# Mutating a nanobody against signal recognition particle 19 kDa protein

The target was signal recognition particle 19 kDa protein from a Candidatus Bathyarchaeota archaeon.

Target sequence: MRRRDEIVLWPAYFDLTKTRSQGRRVPKKLAKANPSVDDIAKALQSLNVPHRIVPDAAYPRIPYERKGMILVKKVMPKNKFIKEVAAKIESSRSISGARKT

Starting nanobody, numbered sequentially along the chain: QVQLQESGGGLVQAGGSLRLSCAASGRTSGINIMGWFRQAPGTEREFVAAINWRSGSTYYADSVKGRFTISIDKAKNTVYLQMNSLKPEDTAVYYCAAIIRVSGDDYDVYWGQGTQVTVSS

The two are predicted to dock like this:
Amino acid sequence: MRRRDEIVLWPAYFDLTKTRSQGRRVPKKLAKANPSVDDIAKALQSLNVPHRIVPDAAYPRIPYERKGMILVKKVMPKNKFIKEVAAKIESSRSISGARKT
Amino acid sequence: QVQLQESGGGLVQAGGSLRLSCAASGRTSGINIMGWFRQAPGTEREFVAAINWRSGSTYYADSVKGRFTISIDKAKNTVYLQMNSLKPEDTAVYYCAAIIRVSGDDYDVYWGQGTQVTVSS
């Protein structure tokens, strides 16, 4: 039996305001303060990765924060994937996103 | 390692009610969130409702707030979706999902096979 190849991405993974013990999974230079599920979804759209947003889900390490989560197809090893997504979130902050001509 | 079995779907007239059940079996100790998604023909699977397994906190899509209620029975490893005031727009295959911690801060998604809900006008 094959498990579905979907994983969860939490906004805390990319959050500049969090320590690694609080859930950040990228270096601070790749992180964004208070990232939203929409920020992550835009990055995933740029990477052409199917995903679904679950709004208001509480991150288990910080259960008071209800910032949602994203269910996403695993298209590469998770740690590399998280860094690729973070890079896309960072590049859209610098006005270098694909939406610019 | 986790199997999800939905039940309770069927045909119902608009304005009616149905109660869906999803029983989890296998390695259920890591369940963090359980919930329901739905997919109508020609559409993407969309979020309906979810519940945090430990705290009991609930989350709903705007389209179902006030009409649907999600609940759990931890003793039976079962999540329920009470669907009231059903509309034809609610017609879909309803899928149970479980968000399960596999290690550290990594969570995997498990899906049931789905149960059909058809709301006739």
């Amino acid at each position: 039996m094959r498990r579905r190849d979907e994983i969860v991405l939490w906004p805390a993974y990319f959050d500049l305001t969090k320590t690694r013990s609080q859930g950040r999974r990228v270096p601070k230079k790749l992180a964004k303060a208070n990232p939203s599920v929409d920020d992550i979804a835009k990055a995933l759209q740029s990477l052409n990765v199917p995903h679904r947003i679950v709004p208001d889900a509480a991150y288990p390490r910080i259960p008071y924060e209800r910032k949602g989560m994203i269910l996403v197809k695993k298209v590469m090893p998770k740690n590399k994937f998280i860094k690729e997504v973070a890079a896309k979130i960072e590049s859209s902050r610098s006005i270098s996103g694909a939406r610019k001509t | 390692q986790v199997q999800l079995q939905e039940s309770g779907g069927g045909l119902v007239q608009a304005g009616g009610s149905l109660r869906l059940s999803c029983a989890a079996s296998g390695r259920t100790s890591g369940i963090n969130i359980m919930g329901w998604f739905r997919q109508a023909p020609g559409t993407e699977r969309e979020f309906v409702a979810a519940i945090n397994w430990r705290s009991g906190s609930t989350y709903y899509a705007d389209s179902v707030k006030g009409r649907f209620t999600i609940s759990i029975d931890k003793a039976k490893n079962t999540v329920y979706l009470q669907m009231n005031s059903l509309k034809p727009e609610d017609t879909a295959v309803y899928y149970c999902a479980a968000i399960i911690r596999v290690s550290g801060d990594d969570y995997d998604v498990y899906w049931g096979q789905g149960t059909q809900v058809t709301v006739s006008s």

All structures, and all judgments of whether binding rose, fell or held, were computed rather than measured.

## D106G

As a result of D106G, much of the predicted affinity was lost. Binder D106, in CDR3, had formed salt bridges with target R25 and K78. Glycine left those positive charges without their partner, which probably explains why no reliable complex could be modelled.

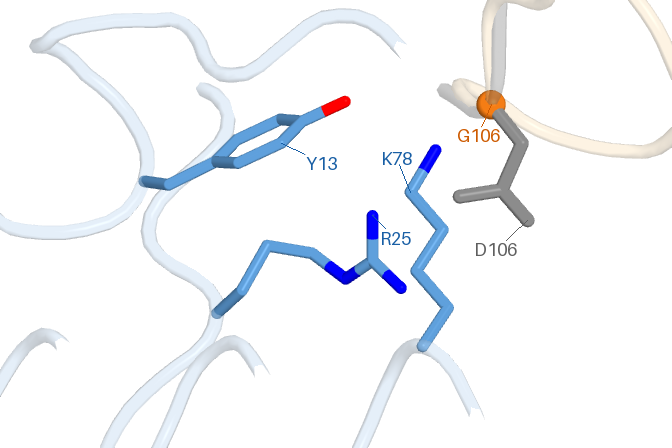
D106G beside target Y13, R25 and K78, with the old side chain gray, the new one orange and target residues blue. Only one of the repeated predictions is pictured each time, with dashes for its possible hydrogen bonds; only those that persist from model to model count as bonds in the text.

## T58Q/D105E

At first pass, T58Q/D105E seemed roughly neutral for predicted binding. In CDR2, Q58 kept a backbone hydrogen bond to target R66. In CDR3, E105 preserved the aspartate's salt bridge to target R61 and hydrogen bonds to target Y13 and Y59, suggesting that either acid fitted. Neither mutation was kept.

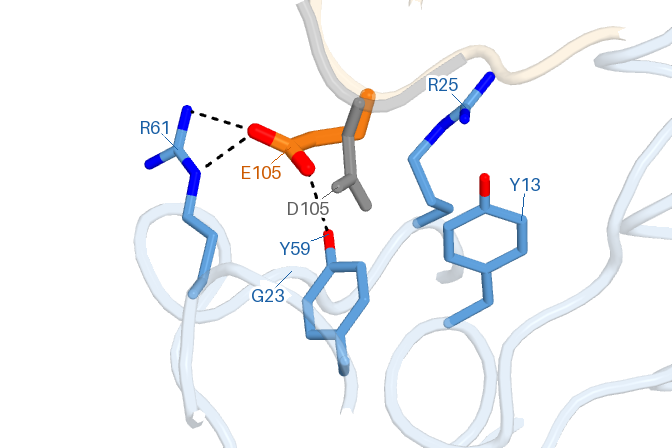
D105E with target Y13, R25, Y59 and R61.

## I99V/Y107R

What I99V/Y107R produced was far weaker predicted binding. In CDR3, I99 had packed against target V8, M69 and L71, and Y107 against target V8, W10 and P60. The mutant had no dependable pose. Either shortening one side chain or charging the other could have spoiled this hydrophobic fit.

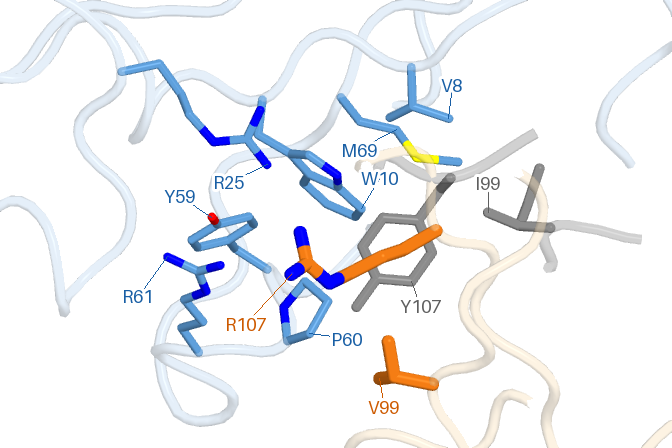
Y107R and I99V with target V8, W10, P60 and M69.

## D105E/D106T

The D105E/D106T mutant showed sharply reduced binding in the model, and its placement was uncertain. Since E105 had been tolerated earlier, suspicion fell on T106, which could not replace the salt bridges to target R25 and K78.

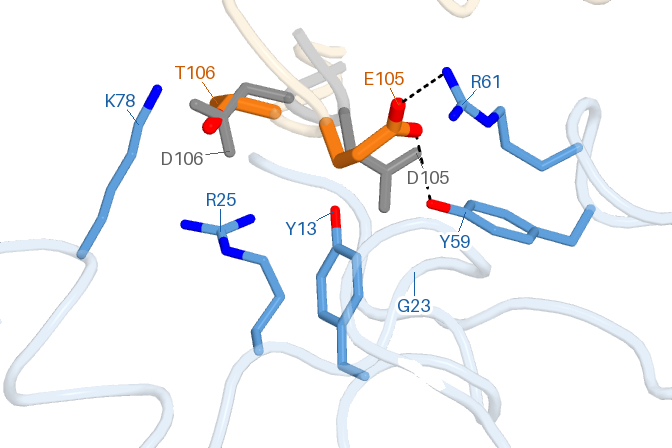
D105E and D106T with target Y13, R25, R61 and K78.

## D106T/Y107F

D106T/Y107F was predicted to leave the binder far less potent than the best design so far. Again the acid facing target R25 and K78 was gone, and no convincing complex emerged. Phenylalanine removed only the hydroxyl of binder Y107, but its effect could not be separated out.

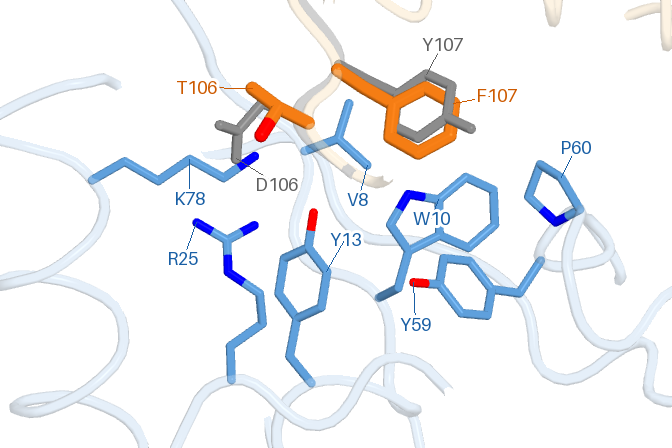
Y107F and D106T with target V8, W10, R25 and K78.

## D105G/Y110K

The D105G/Y110K mutant was expected to bind much less strongly and could not be placed reliably. Glycine removed the carboxylate that had engaged target R61 and Y59. Binder Y110, also in CDR3, had only grazed target R3, though a lysine there might have been repelled.

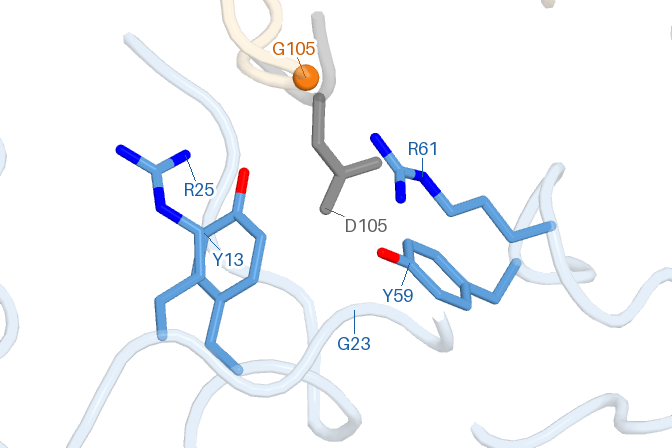
D105G laid onto the earlier design's pose, with target Y13, R25, Y59 and R61.

## G104I/Y110F

With G104I/Y110F, predicted affinity fell. Both CDR3 positions turned glancing contacts into packing, I104 against target R61 and F110 against target R3. Binder D105 gained a backbone hydrogen bond to target R25 but stopped packing on R61. Isoleucine may have crowded it, although the contacts did not clearly explain the loss.

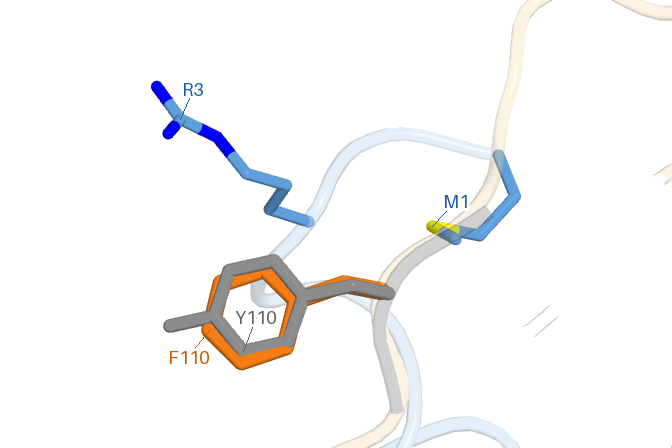
Y110F with target M1 and R3.

## Y107R

Y107R alone seemed to hurt predicted binding badly, leaving no trustworthy pose. The tyrosine had laid its ring against target V8, W10 and P60 while its backbone bonded to V8 in a target strand. A flexible, charged arginine probably suited this nonpolar surface poorly. The mutation was enough to account for the earlier I99V/Y107R result.

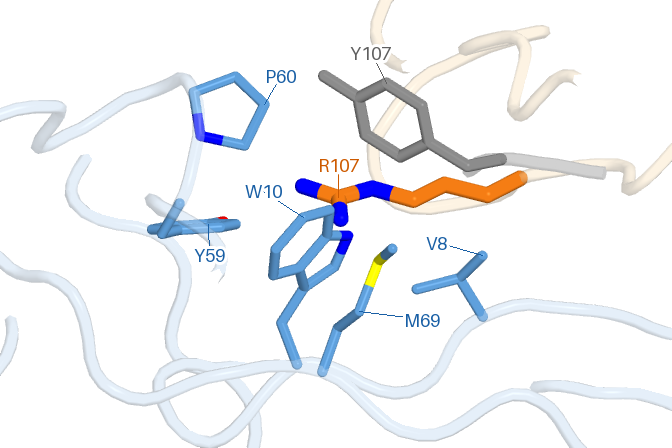
Y107R laid onto the earlier design's pose, with target V8, W10 and P60.

## I99V/D105G

I99V/D105G produced much weaker computed binding, with no settled position on the target. Valine offered less bulk to target V8, M69 and L71, and glycine removed the charge facing target R61. D105G had now appeared in heavy losses with different partners, which implicated it without isolating it.

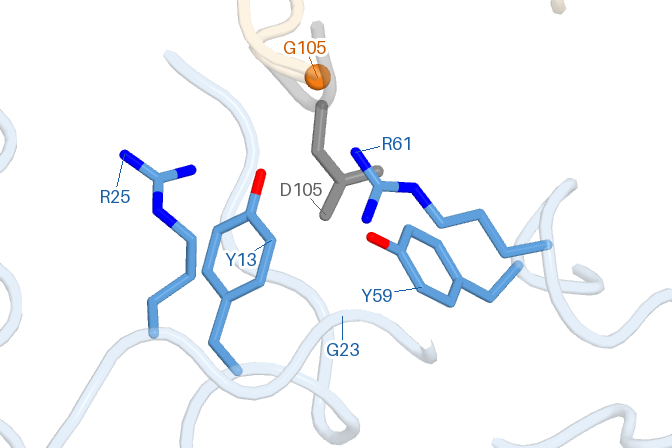
D105G with target Y13, R25, Y59 and R61.

## N32Y

The N32Y mutant showed improved predicted binding. In CDR1, asparagine had only brushed target P60. Tyrosine packed against target W10 and P60 and hydrogen-bonded to the backbone of target A58, so its ring and polar tip both appeared useful. Binder D105 also gained packing on target Y13, while I99 lost its packing on target V8. This became the best design so far.

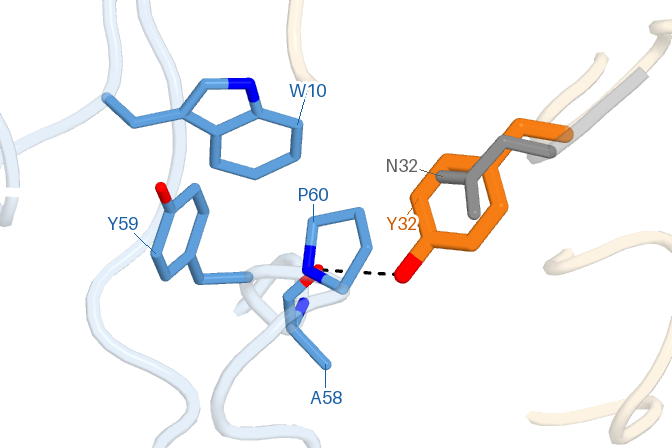
N32Y with target W10, A58, Y59 and P60.

## Y59S/I99K/D105S

Y59S/I99K/D105S made the binder far less potent in the prediction, and no credible complex formed. Binder Y59, in CDR2, had covered target D56, A57 and R66, which serine could hardly span. Lysine brought charge toward hydrophobic target M69 and L71, and S105 could not make the aspartate's salt bridges to target R25 and R61. Any of these could have contributed.

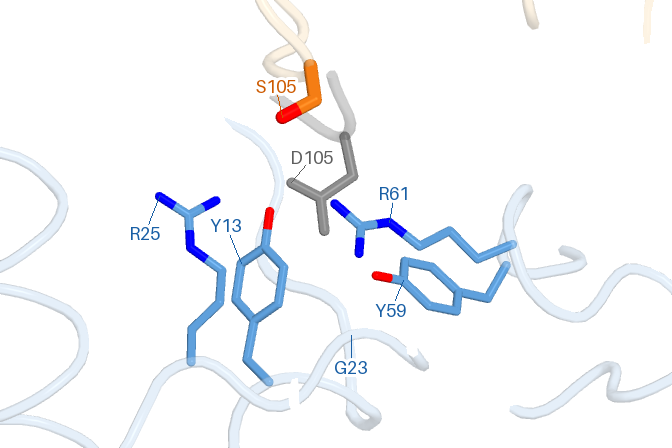
D105S laid onto the earlier design's pose, with target Y13, R25, Y59 and R61.

## S55G/D108N

The S55G/D108N mutant was predicted to bind more strongly. Position 55, in CDR2, had no lasting target contact either way, and position 108, in CDR3, still only skimmed target E6 and I7. Removing a negative charge near E6 may have eased repulsion, but the contacts offered no explanation. Both mutations were carried forward.

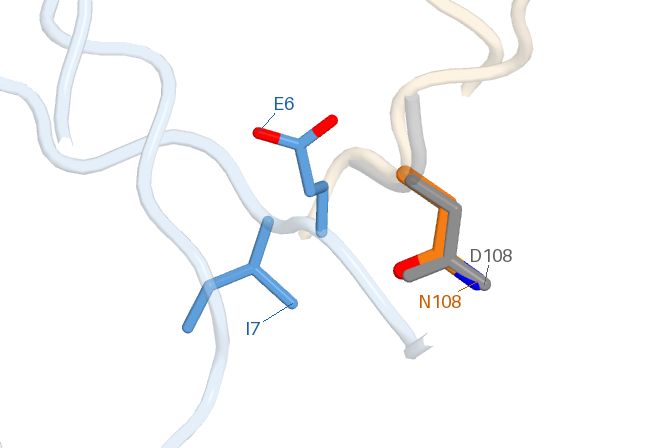
D108N with target E6 and I7.

## Y107W

As a result of Y107W, predicted affinity dropped steeply. Tryptophan still packed on target V8, W10 and P60, but the backbone hydrogen bond to V8 disappeared, and binder R101 came close to the like-charged target R61. The larger ring may have pushed CDR3 off the target strand, so being aromatic was apparently not enough.

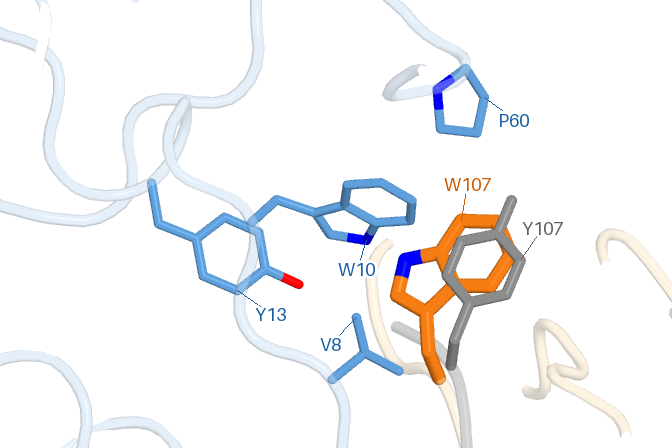
Y107W with target V8, W10, Y13 and P60.

## S57P/Y107I

S57P/Y107I seemed very damaging to computed binding and yielded no reliable pose. Branched isoleucine probably could not reproduce tyrosine's flat fit against target V8, W10 and P60. Binder S57 had no steady target contact, but proline could also have distorted CDR2.

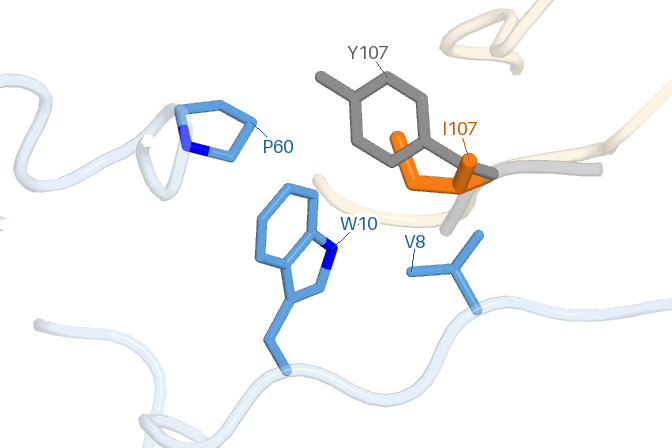
Y107I with target V8, W10 and P60.

## T58V/Y59W/Y110T

What T58V/Y59W/Y110T produced was weaker predicted binding. Binder W59 kept the packing on target D56 and A57 and hydrogen-bonded to the backbone of target P55, but no longer lay against target R66. V58 and T110 gave up faint contacts with target R66 and R3, respectively. Withdrawal from R66 may have mattered, but no mutation was isolated.

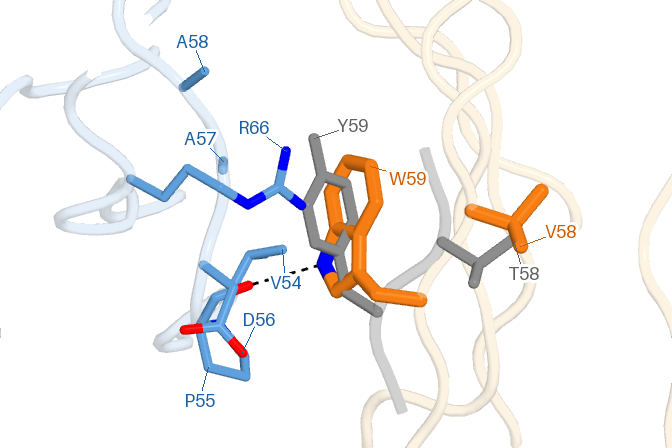
Y59W and T58V with target P55, D56, A57 and R66.

## N52E/G104P

The N52E/G104P mutant showed stronger modelled binding. In CDR2, N52 had made no steady target contact, whereas E52 formed a salt bridge with target R66. Binder S57 and Y59 also gained hydrogen bonds to R66, in place of Y59's packing there. P104 stayed clear of the target but may have stiffened CDR3, where D105 gained a backbone hydrogen bond to target R25 and lost packing on target Y13. The salt bridge was the most evident explanation, though untested alone. Both mutations joined the best design so far.

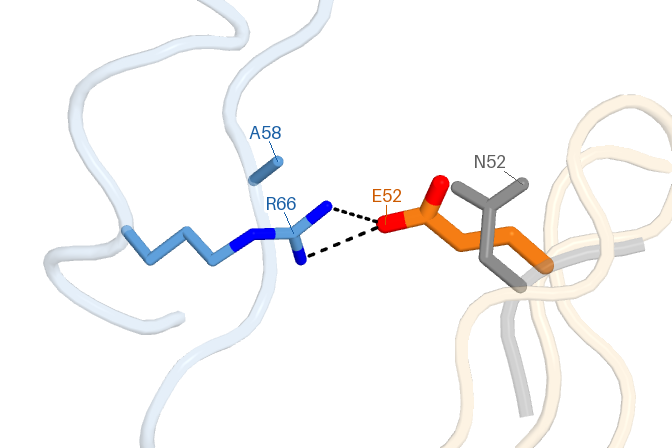
N52E with target A58 and R66.

## E52W/P104A/D105S

E52W/P104A/D105S was predicted to make the binder much less potent. The nanobody adopted a different pose, with W52 on target L47, M76, F81 and E84, A104 backbone-bonded to target H51, and S105 against target R52. Losing the acids that had paired with target R66, R25 and R61 plausibly undermined the original arrangement.

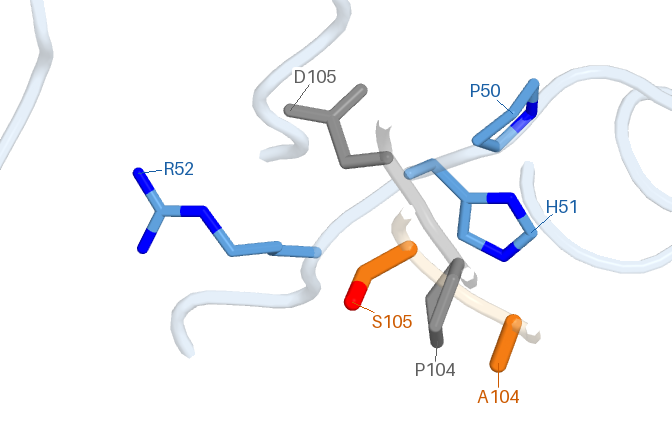
D105S and P104A with target P50, H51 and R52, the old binder laid onto the new pose.

## G55S/Y59L/S103G

The G55S/Y59L/S103G mutant was expected to bind more strongly. Binder L59 retained packing on target D56 and A57 without tyrosine's hydrogen bond to target R66. Neither the restored S55 nor G103, in CDR3, made steady contact. Elsewhere, binder I99 regained packing on target V8 and D105 on target Y13, hinting at better CDR3 seating, although its cause was unclear. All three mutations were kept.

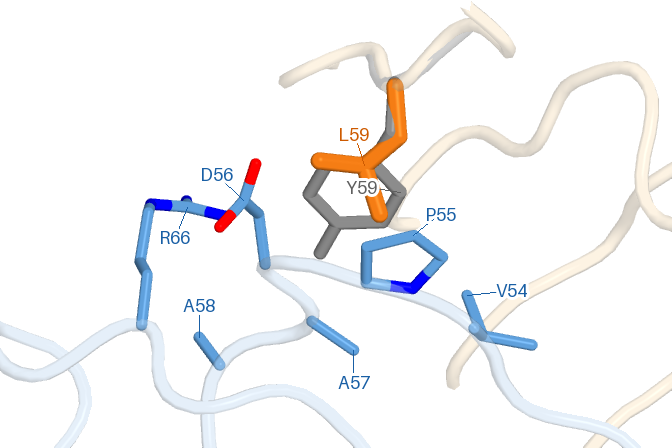
Y59L with target D56, A57 and R66.

## Y32N/L59Y

With Y32N/L59Y, predicted affinity declined. Binder N32 merely brushed target P60, losing tyrosine's packing on target W10 and P60 and its hydrogen bond to target A58. The restored binder Y59 hydrogen-bonded to target A58 and R66, apparently without compensating. This agreed with the earlier gain from N32Y alone, and neither reversion was kept.

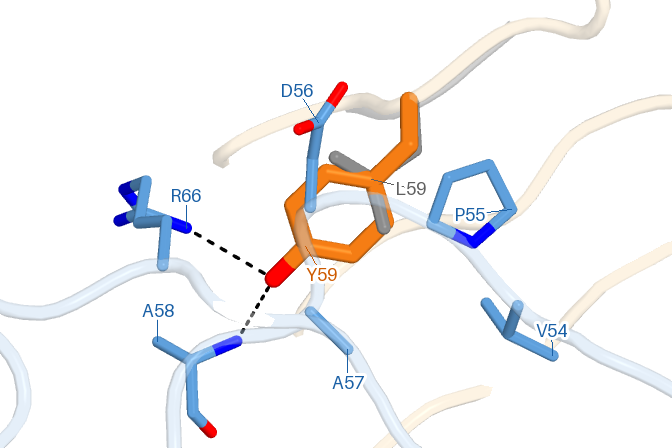
L59Y with target D56, A57, A58 and R66.

## The resulting design

The best design overall carried N32Y/N52E/Y59L/S103G/G104P/D108N. It was predicted to bind far better than the starting nanobody, with a confidently modelled interface.

Its sequence: QVQLQESGGGLVQAGGSLRLSCAASGRTSGIYIMGWFRQAPGTEREFVAAIEWRSGSTLYADSVKGRFTISIDKAKNTVYLQMNSLKPEDTAVYYCAAIIRVGPDDYNVYWGQGTQVTVSS

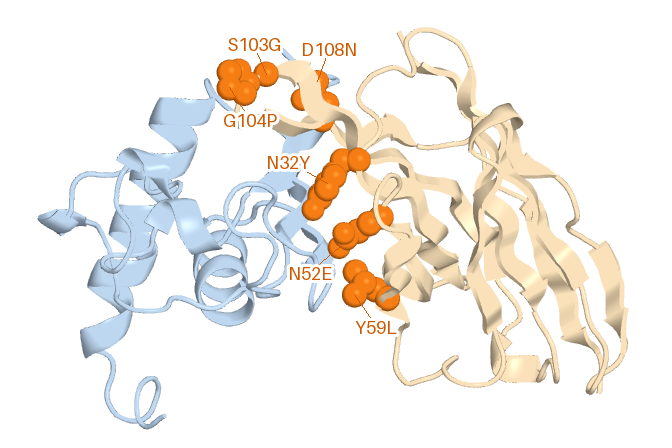
The whole final complex, target pale blue and binder pale orange, with side chains that differ from the start as orange spheres.

## What this target wants from a binder

The predictions favored acids facing the target's basic residues: binder D106 against R25 and K78, D105 against R25 and R61, and E52 against R66. The evidence was firmest for D106, and position 105 also tolerated glutamate in one mutant.

They also favored tyrosines at binder positions 32 and 107, both packing on target W10 and P60. Binder Y107 and V109 held CDR3 against the target strand through backbone bonds to V8 and E6. Hydrophobic side chains completed the fit, with binder I99 on target V8, M69 and L71, and binder L59 on target D56 and A57. Binder I33 and V109 and framework residues F37, R45, F47 and W111 also made contacts but were never varied.

The predictions argued against removing the CDR3 acids or putting arginine or tryptophan at position 107. Isoleucine there, and valine or lysine at 99, appeared only in combinations that fared badly. Added bulk or extra contacts did not by themselves ensure better predicted binding.